Scientist: The target is a tail assembly chaperone, or possibly one domain of it: MATTRTSKAAAQAEDAAEEAVDEVWLKLQTENHIPPIVIKAPGHDVLTLVEPTKDQIDAWRNAKDVEAGERALFGDQFDLVHEIFDNKPVHIWENFNVMYLKHMFGTTGDDDLKG

The starting nanobody, numbered sequentially like the target, is: QVQLQESGGGLVQAGGSLRLSCAASERLSNLFAVGWFRQGPGKEREFAAAIILVVNIIYYADSVKGRFTISRDNDKNTVYLQMNSLKPDDTAVYYCAANKRASLLSPRGDEDYDYWGQGTQVTVSS

Here is the predicted structure of the unmutated complex.
């Protein structure tokens, strides 16, 4: 008789723990989600720049030169970024850099991203 | 053509504080970054601190982290460098620098800056 009460309580505790883990992880994934930047430039494949990971941000901030920082942030899209922008008027490149920074690192929590 | 004017330098005893100002001739929203550099006696000019204005990303040299704080006042077109816990080794001419051209690298090198102030002397006595 005591076994039945104990087993029910254990099962209820397990269910509550699993629900809490899923709920916390879901909140972390969804709050302040940053959507990808998608650029469809004529004559090029679609450029898709996803939110950088913490490791990518760390590598970017510690980069010794521009190329290393760009490779850290753009990943497998690095070559496509330069294919699209290297032959364009320089203001297009500068507009892209500002847009990228504002999109990925803008306003809320700027000091926390800042170092 | 951006003009930059530093102020706030002077003589201070070790452990003391100073606040440097860098007044820009344009709105800060027209600039990409502002940096502070310094050149001590017999030394090369070195990076101290910078801010990427559009996103408030701030960088410090290791030698000044925790003691120096960069900040801004958009209404006055001014960037500040608060210097605390000053040491004799902080003795230098401090330069404000700015650029308008965006990049994804922190502008820690002096080659990244197009506009420079005349400098302000900071002397820290022991």
């Amino acid at each position: 008789m005591a076994t039945t009460r104990t087993s029910k309580a254990a099962a209820q505790a397990e269910d509550a723990a699993e629900e809490a883990v899923d709920e916390v992880w879901l909140k972390l994934q969804t709050e302040n989600h940053i959507p990808p930047i998608v650029i469809k430039a004529p004559g090029h494949d679609v450029l898709t720049l996803v939110e950088p990971t913490k490791d990518q941000i760390d590598a970017w901030r510690n980069a010794k030169d521009v190329e290393a920082g760009e490779r850290a942030l753009f990943g497998d899209q690095f070559d496509l970024v330069h294919e699209i922008f290297d032959n364009k008027p320089v203001h297009i490149w500068e507009n892209f850099n500002v847009m990228y920074l504002k999109h990925m690192f803008g306003t809320t929590g700027d000091d926390d991203l800042k170092g | 053509q951006v003009q930059l004017q530093e102020s706030g330098g002077g003589l201070v005893q070790a452990g003391g504080s100073l606040r440097l100002s860098c007044a820009a001739s344009e709105r800060l929203s027209n600039l990409f970054a502002v940096g502070w550099f310094r050149q001590g006696p017999g030394k090369e000019r070195e990076f101290a601190a910078a801010i990427i204005l559009v996103v408030n990303i701030i960088y410090y040299a290791d030698s000044v982290k925790g003691r120096f704080t960069i900040s801004r006042d958009n209404d006055k077109n001014t960037v500040y460098l608060q210097m605390n816990s000053l040491k004799p080794d902080d003795t230098a001419v401090y330069y404000c620098a700015a650029n308008k051209r965006a990049s994804l690298l922190s502008p820690r090198g002096d080659e990244d800056y197009d506009y420079w102030g005349q400098g302000t002397q900071v002397t820290v006595s022991s």

Colleague: Every structure and binding outcome here is computed rather than measured.

Scientist: What happens when the binder goes from phenylalanine 32 to proline and leucine 105 to lysine?

Colleague: The variant is predicted to bind worse. Originally Phe32 rests against target Leu101, and Leu105 against target Asp65 and Val66. The variant has no reliable placement, and I can't separate the two replacements.

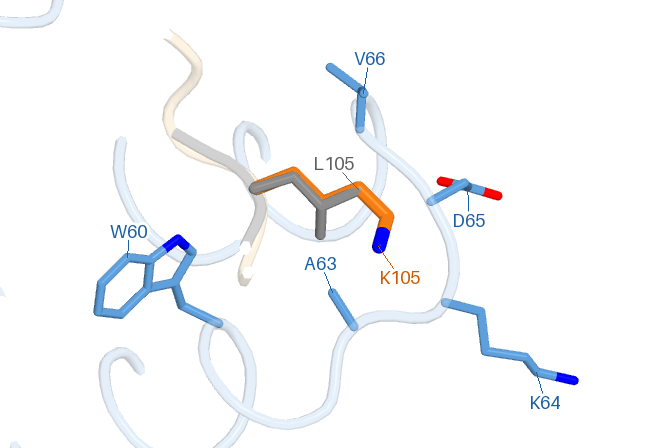
Leucine 105 to lysine near target Asp65 and Val66, with the old side chain gray, the new one orange and target residues blue. Throughout, dashed lines are the polar contacts of just the one model drawn; a bond that most other predictions lack is treated as absent in the text.

Scientist: And proline 107 to arginine, in CDR3?

Colleague: Predicted binding is worse. Pro107 makes no consistent contact, yet with arginine the binder's position becomes uncertain. Proline's ring may help shape the loop.

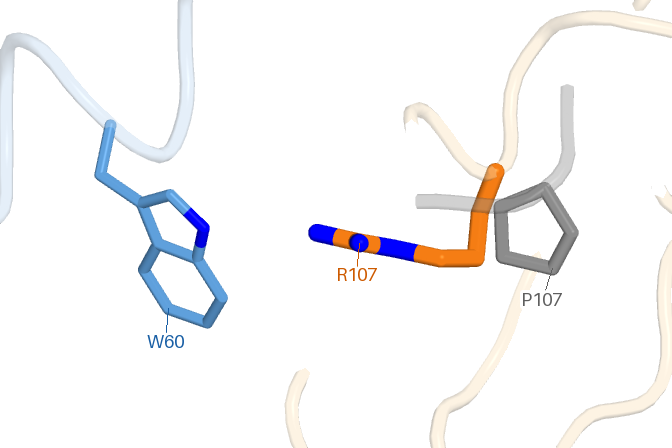
Proline 107 to arginine near target Trp60.

Scientist: What about asparagine 56 to lysine with isoleucine 58 to leucine, in CDR2?

Colleague: Predicted binding stays about the same, so neither is kept. The binder shifts, with position 56 grazing target Thr108 instead of Asp110. Position 58 keeps its backbone hydrogen bond to target Arg61.

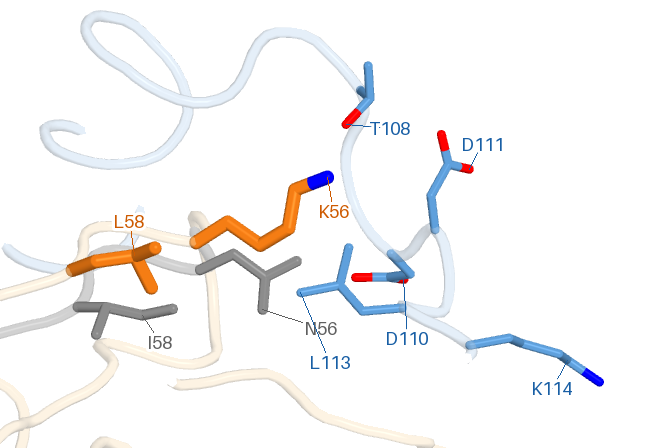
Asparagine 56 to lysine and isoleucine 58 to leucine, with target Thr108 and Asp110.

Scientist: Isoleucine 57 to lysine, together with serine 103 to arginine?

Colleague: That is predicted to bind worse, with no dependable pose. Ile57 normally lies against target Trp60 and Phe105, while Ser103 only brushes target Asn97 and Leu101. A charge probably suits those aromatic rings poorly, though either replacement could be responsible.

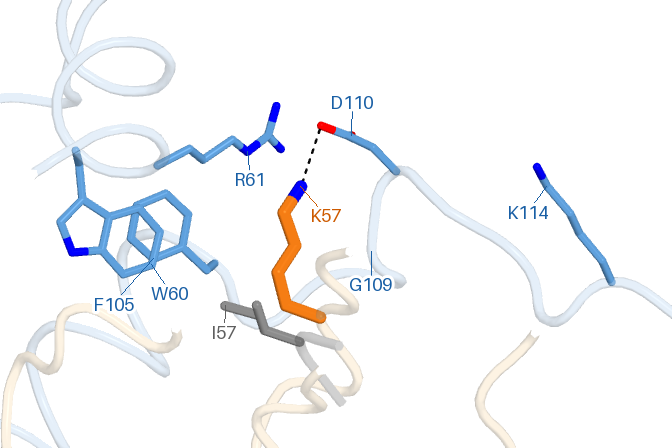
Isoleucine 57 to lysine near target Trp60 and Phe105.

Scientist: How about isoleucine 58 to leucine with leucine 104 to threonine?

Colleague: This variant is predicted to bind better and becomes the best design so far. The binder repositions, and residue 58 loses its bond to target Arg61. Leu104 gives up a backbone bond to target Trp60 and a hydrophobic patch of Phe74, Tyr100 and Leu101, while the smaller Thr104 sits against target Val66. New hydrogen bonds link binder Lys65 to target Asn62, and the backbones of binder Ala102 and Ser103 to target Asn97 and Trp93.

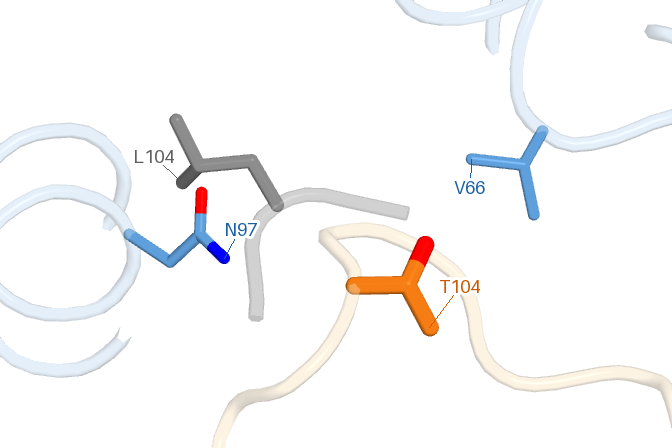
Leucine 104 to threonine near target Val66 and Asn97, with the old binder laid onto the new pose.

Scientist: From there, isoleucine 52 to valine and arginine 101 to asparagine?

Colleague: The prediction is for worse binding. Ile52 skims target Trp60 and Leu101, and valine skims only Leu101. Arg101, in CDR3, forms a salt bridge with target Glu94, which neutral asparagine still touches but cannot pair with by charge. That may be the cost, though it isn't isolated.

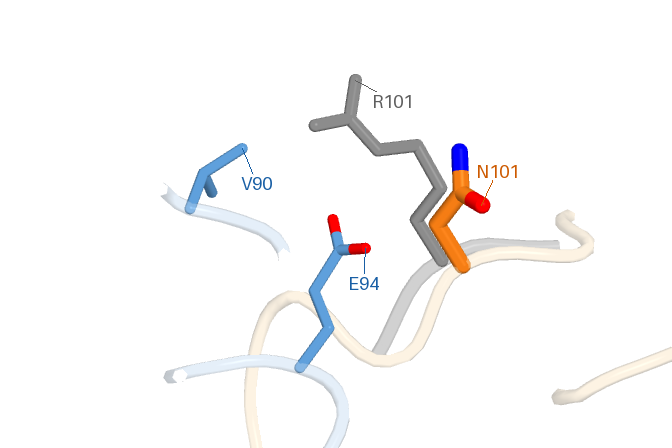
Arginine 101 to asparagine near target Val90 and Glu94.

Scientist: What does threonine 104 to leucine do alone?

Colleague: It is predicted to bind worse. The binder shifts, and residue 104 leaves target Val66 for the hydrophobic patch again, while binder Lys65 loses its hydrogen bond and Arg101 its salt bridge. With Thr104, the neighboring Leu105 fills that patch instead. I infer that threonine helps by favoring this arrangement.

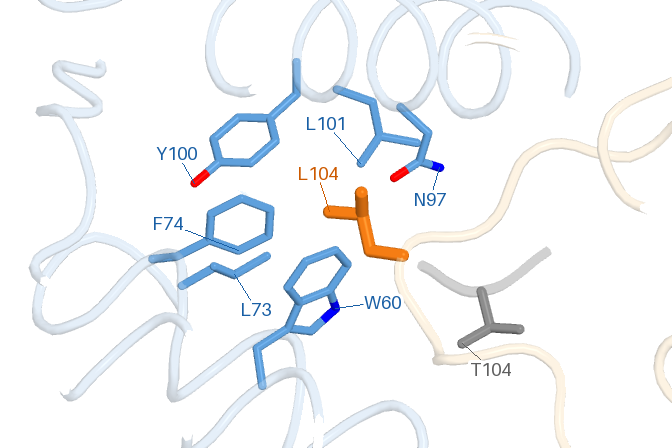
Threonine 104 to leucine near target Trp60, Phe74, Tyr100 and Leu101, with the old binder laid onto the new pose.

Scientist: And arginine 101 to glutamine with leucine 105 to phenylalanine?

Colleague: Binding is expected to be worse. Phenylalanine keeps leucine's contacts with target Trp60, Phe74, Asn97, Tyr100 and Leu101, and adds Leu73. Glutamine, however, loses the salt bridge to target Glu94. The extra packing doesn't make the pair an improvement.

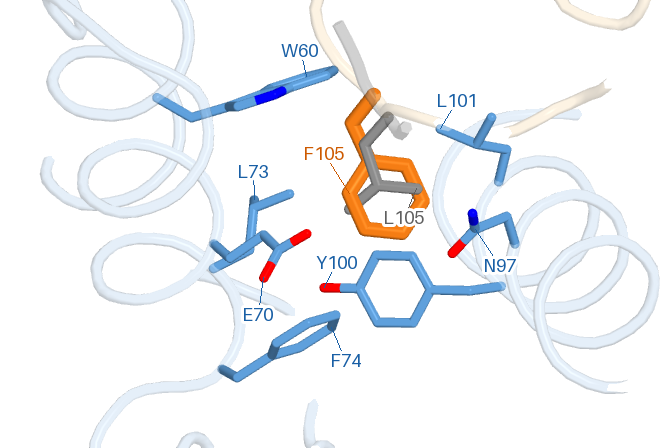
Leucine 105 to phenylalanine among target Trp60, Leu73, Phe74 and Tyr100.

Scientist: Tyrosine 59 to glutamate, in CDR2?

Colleague: Little changes in predicted binding, and tyrosine stays. Here it only grazes target Arg61. Glutamate might seem a natural partner for that arginine, but it brushes target Trp60 instead and forms no salt bridge.

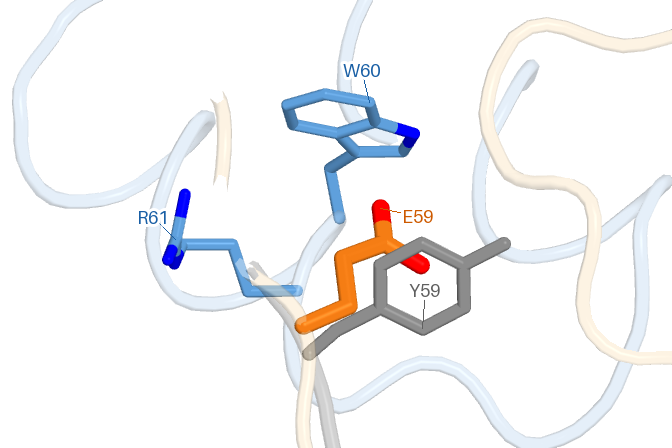
Tyrosine 59 to glutamate near target Trp60 and Arg61.

Scientist: What about serine 106 to glycine?

Colleague: Predicted binding is better, making this the best design so far. Both residues make only glancing contact with target Trp60 and Val66. Nearby, binder Leu105 loses its packing on Trp60, but binder Arg108 gains a hydrogen bond to that residue's backbone and settles against target Ala63 and Asp65. Glycine's flexibility may let CDR3 make this adjustment.

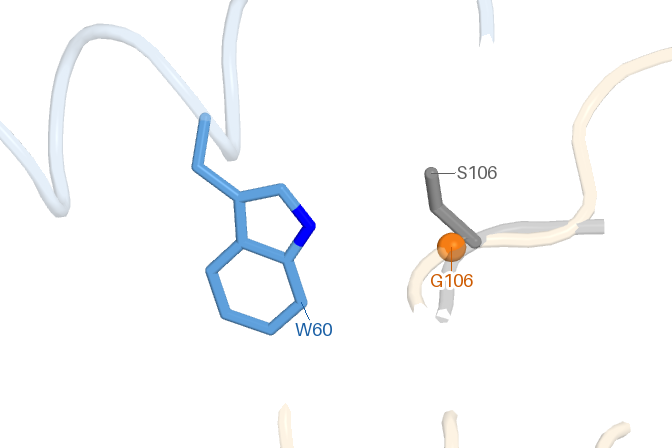
Serine 106 to glycine near target Trp60.

Scientist: Tyrosine 59 to leucine, paired with leucine 105 to phenylalanine?

Colleague: The pair is predicted to bind worse. Either residue at 59 leans on target Arg61. Phenylalanine extends leucine's contacts to target Glu70, Trp93 and Phe96 and gains a backbone bond to Trp60, while binder Arg108 loses target Asp65. The contacts don't clearly explain the decline.

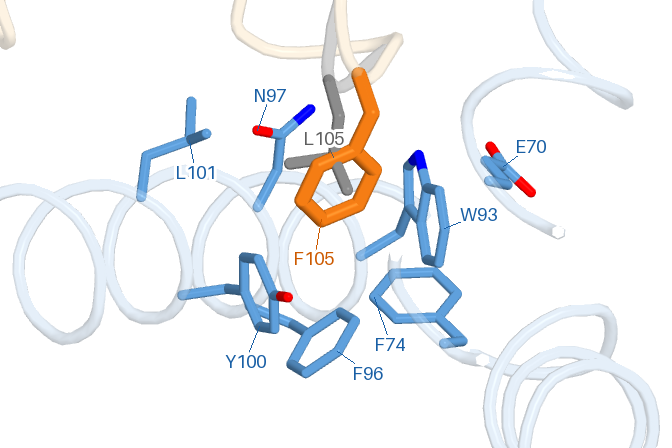
Leucine 105 to phenylalanine among target Phe74, Trp93, Phe96 and Tyr100.

Scientist: And glycine 109 to asparagine?

Colleague: Modelled binding is far worse. Gly109 has no regular target partner, yet the variant finds no trustworthy pose. Perhaps CDR3 needs a backbone turn here that glycine makes most easily.

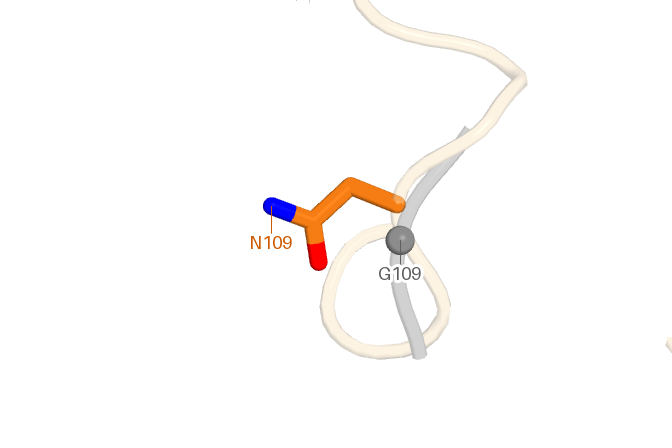
Glycine 109 to asparagine, laid onto the earlier design's pose, with no target residue close enough to draw.

Scientist: How do valine 54 to isoleucine and leucine 58 to threonine fare?

Colleague: They are predicted to bind better, and both enter the best design so far. Val54 touches only target Lys102, whereas the longer isoleucine also reaches Val98 and Leu101, though binder Val55 loses Lys102. Leu58 has by now regained its backbone bond to target Arg61, and threonine keeps it. Fuller hydrophobic packing plausibly helps, but neither replacement is tested alone.

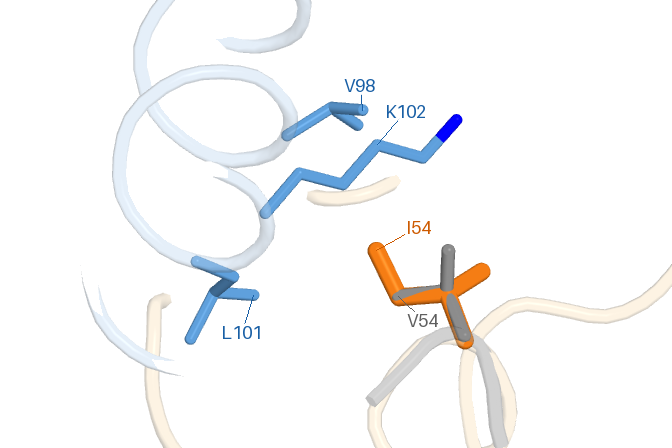
Valine 54 to isoleucine beside target Val98, Leu101 and Lys102.

Scientist: Leucine 105 to valine?

Colleague: That gives far worse predicted binding. Leucine nestles among target Phe74, Asn97, Tyr100 and Leu101, while valine ends up against Val66 and Gly69. Binder Tyr59 also loses target Arg61. Valine is hydrophobic too, but probably too short to fill the patch.

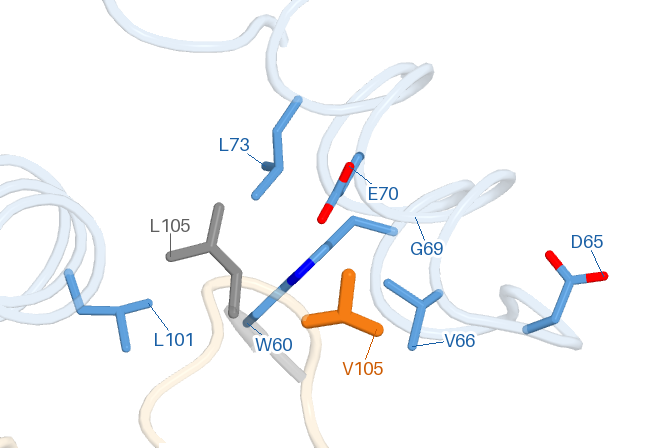
Leucine 105 to valine, with target Val66, Gly69 and Leu101.

Scientist: What about isoleucine 54 to glutamine and arginine 101 to threonine?

Colleague: This variant is predicted to bind worse. Polar glutamine keeps target Lys102 but loses hydrophobic Val98 and Leu101. Threonine touches target Glu94 without a salt bridge. Either loss could matter.

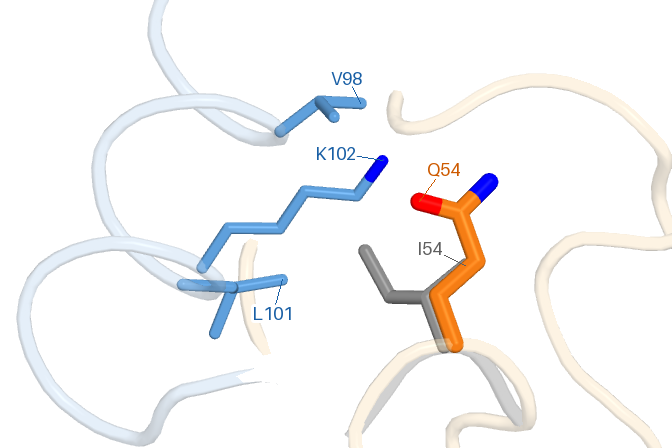
Isoleucine 54 to glutamine near target Val98, Leu101 and Lys102.

Scientist: Aspartate 112 to threonine, in CDR3?

Colleague: The predictions make it far worse. Aspartate merely grazes target Val66, and threonine has no lasting contact. Elsewhere, binder Arg108 loses target Trp60 and Asp65, and binder Ile52 loses Trp60, although Tyr59 gains it. Aspartate may be supporting the loop that positions Arg108.

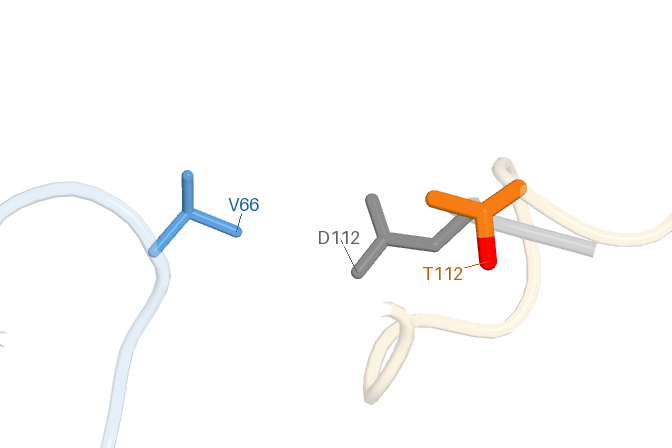
Aspartate 112 to threonine near target Val66.

Scientist: And phenylalanine 32 to proline with arginine 101 to leucine?

Colleague: Worse binding is predicted. Proline gives up this CDR1 contact with target Leu101, and leucine touches target Glu94 without a salt bridge. Every variant replacing Arg101 fares worse, which suggests its charge matters, although each carries a second replacement.

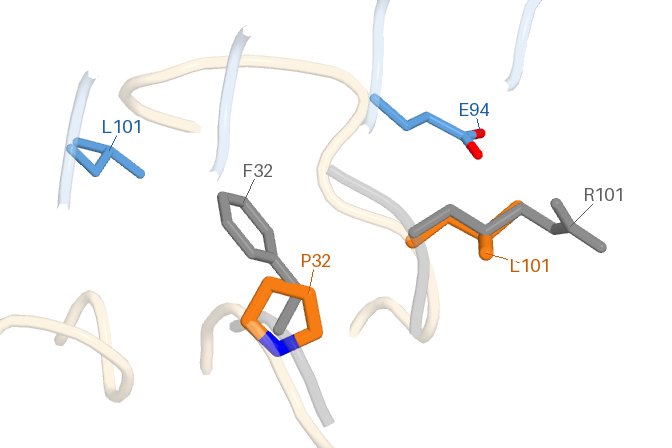
Arginine 101 to leucine and phenylalanine 32 to proline, with target Glu94 and Leu101.

Scientist: Which design is best overall?

Colleague: The one carrying valine 54 to isoleucine, isoleucine 58 to threonine, leucine 104 to threonine and serine 106 to glycine. It is predicted to bind far better than the start, with a confidently modelled interface.

Its sequence is: QVQLQESGGGLVQAGGSLRLSCAASERLSNLFAVGWFRQGPGKEREFAAAIILIVNITYYADSVKGRFTISRDNDKNTVYLQMNSLKPDDTAVYYCAANKRASTLGPRGDEDYDYWGQGTQVTVSS

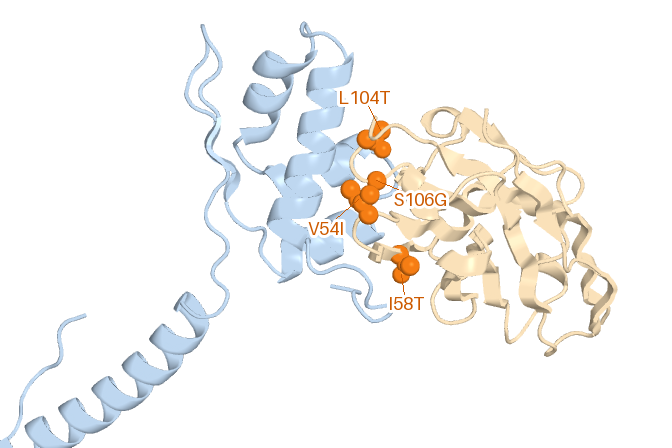
The whole final complex, with the target pale blue, the binder pale orange and side chains that differ from the start as orange spheres.

Scientist: So what does this target want from a binder?

Colleague: The predictions favor hydrophobic side chains on its helices. Binder Leu105 fills the patch around target Phe74, Tyr100 and Leu101, with the smaller Thr104 beside it on target Val66. Binder Phe32, Ile52, Ile54, Val55 and Ile57 together cover target Trp60, Val98, Leu101 and Phe105.

They also favor polar anchors: binder Arg101 pairing with target Glu94, Arg108 bonding to the backbone of target Trp60 and Ala63, and Lys65 bonding to target Asn62. Binder positions 58, 102 and 103 add backbone hydrogen bonds.

They argue against shortening Leu105, restoring leucine at 104 and, less certainly, removing Arg101's charge or putting polar side chains at 54 or 57. Keep Gly106, Pro107, Gly109 and Asp112 too, since they touch the target little but appear to shape the loop that does.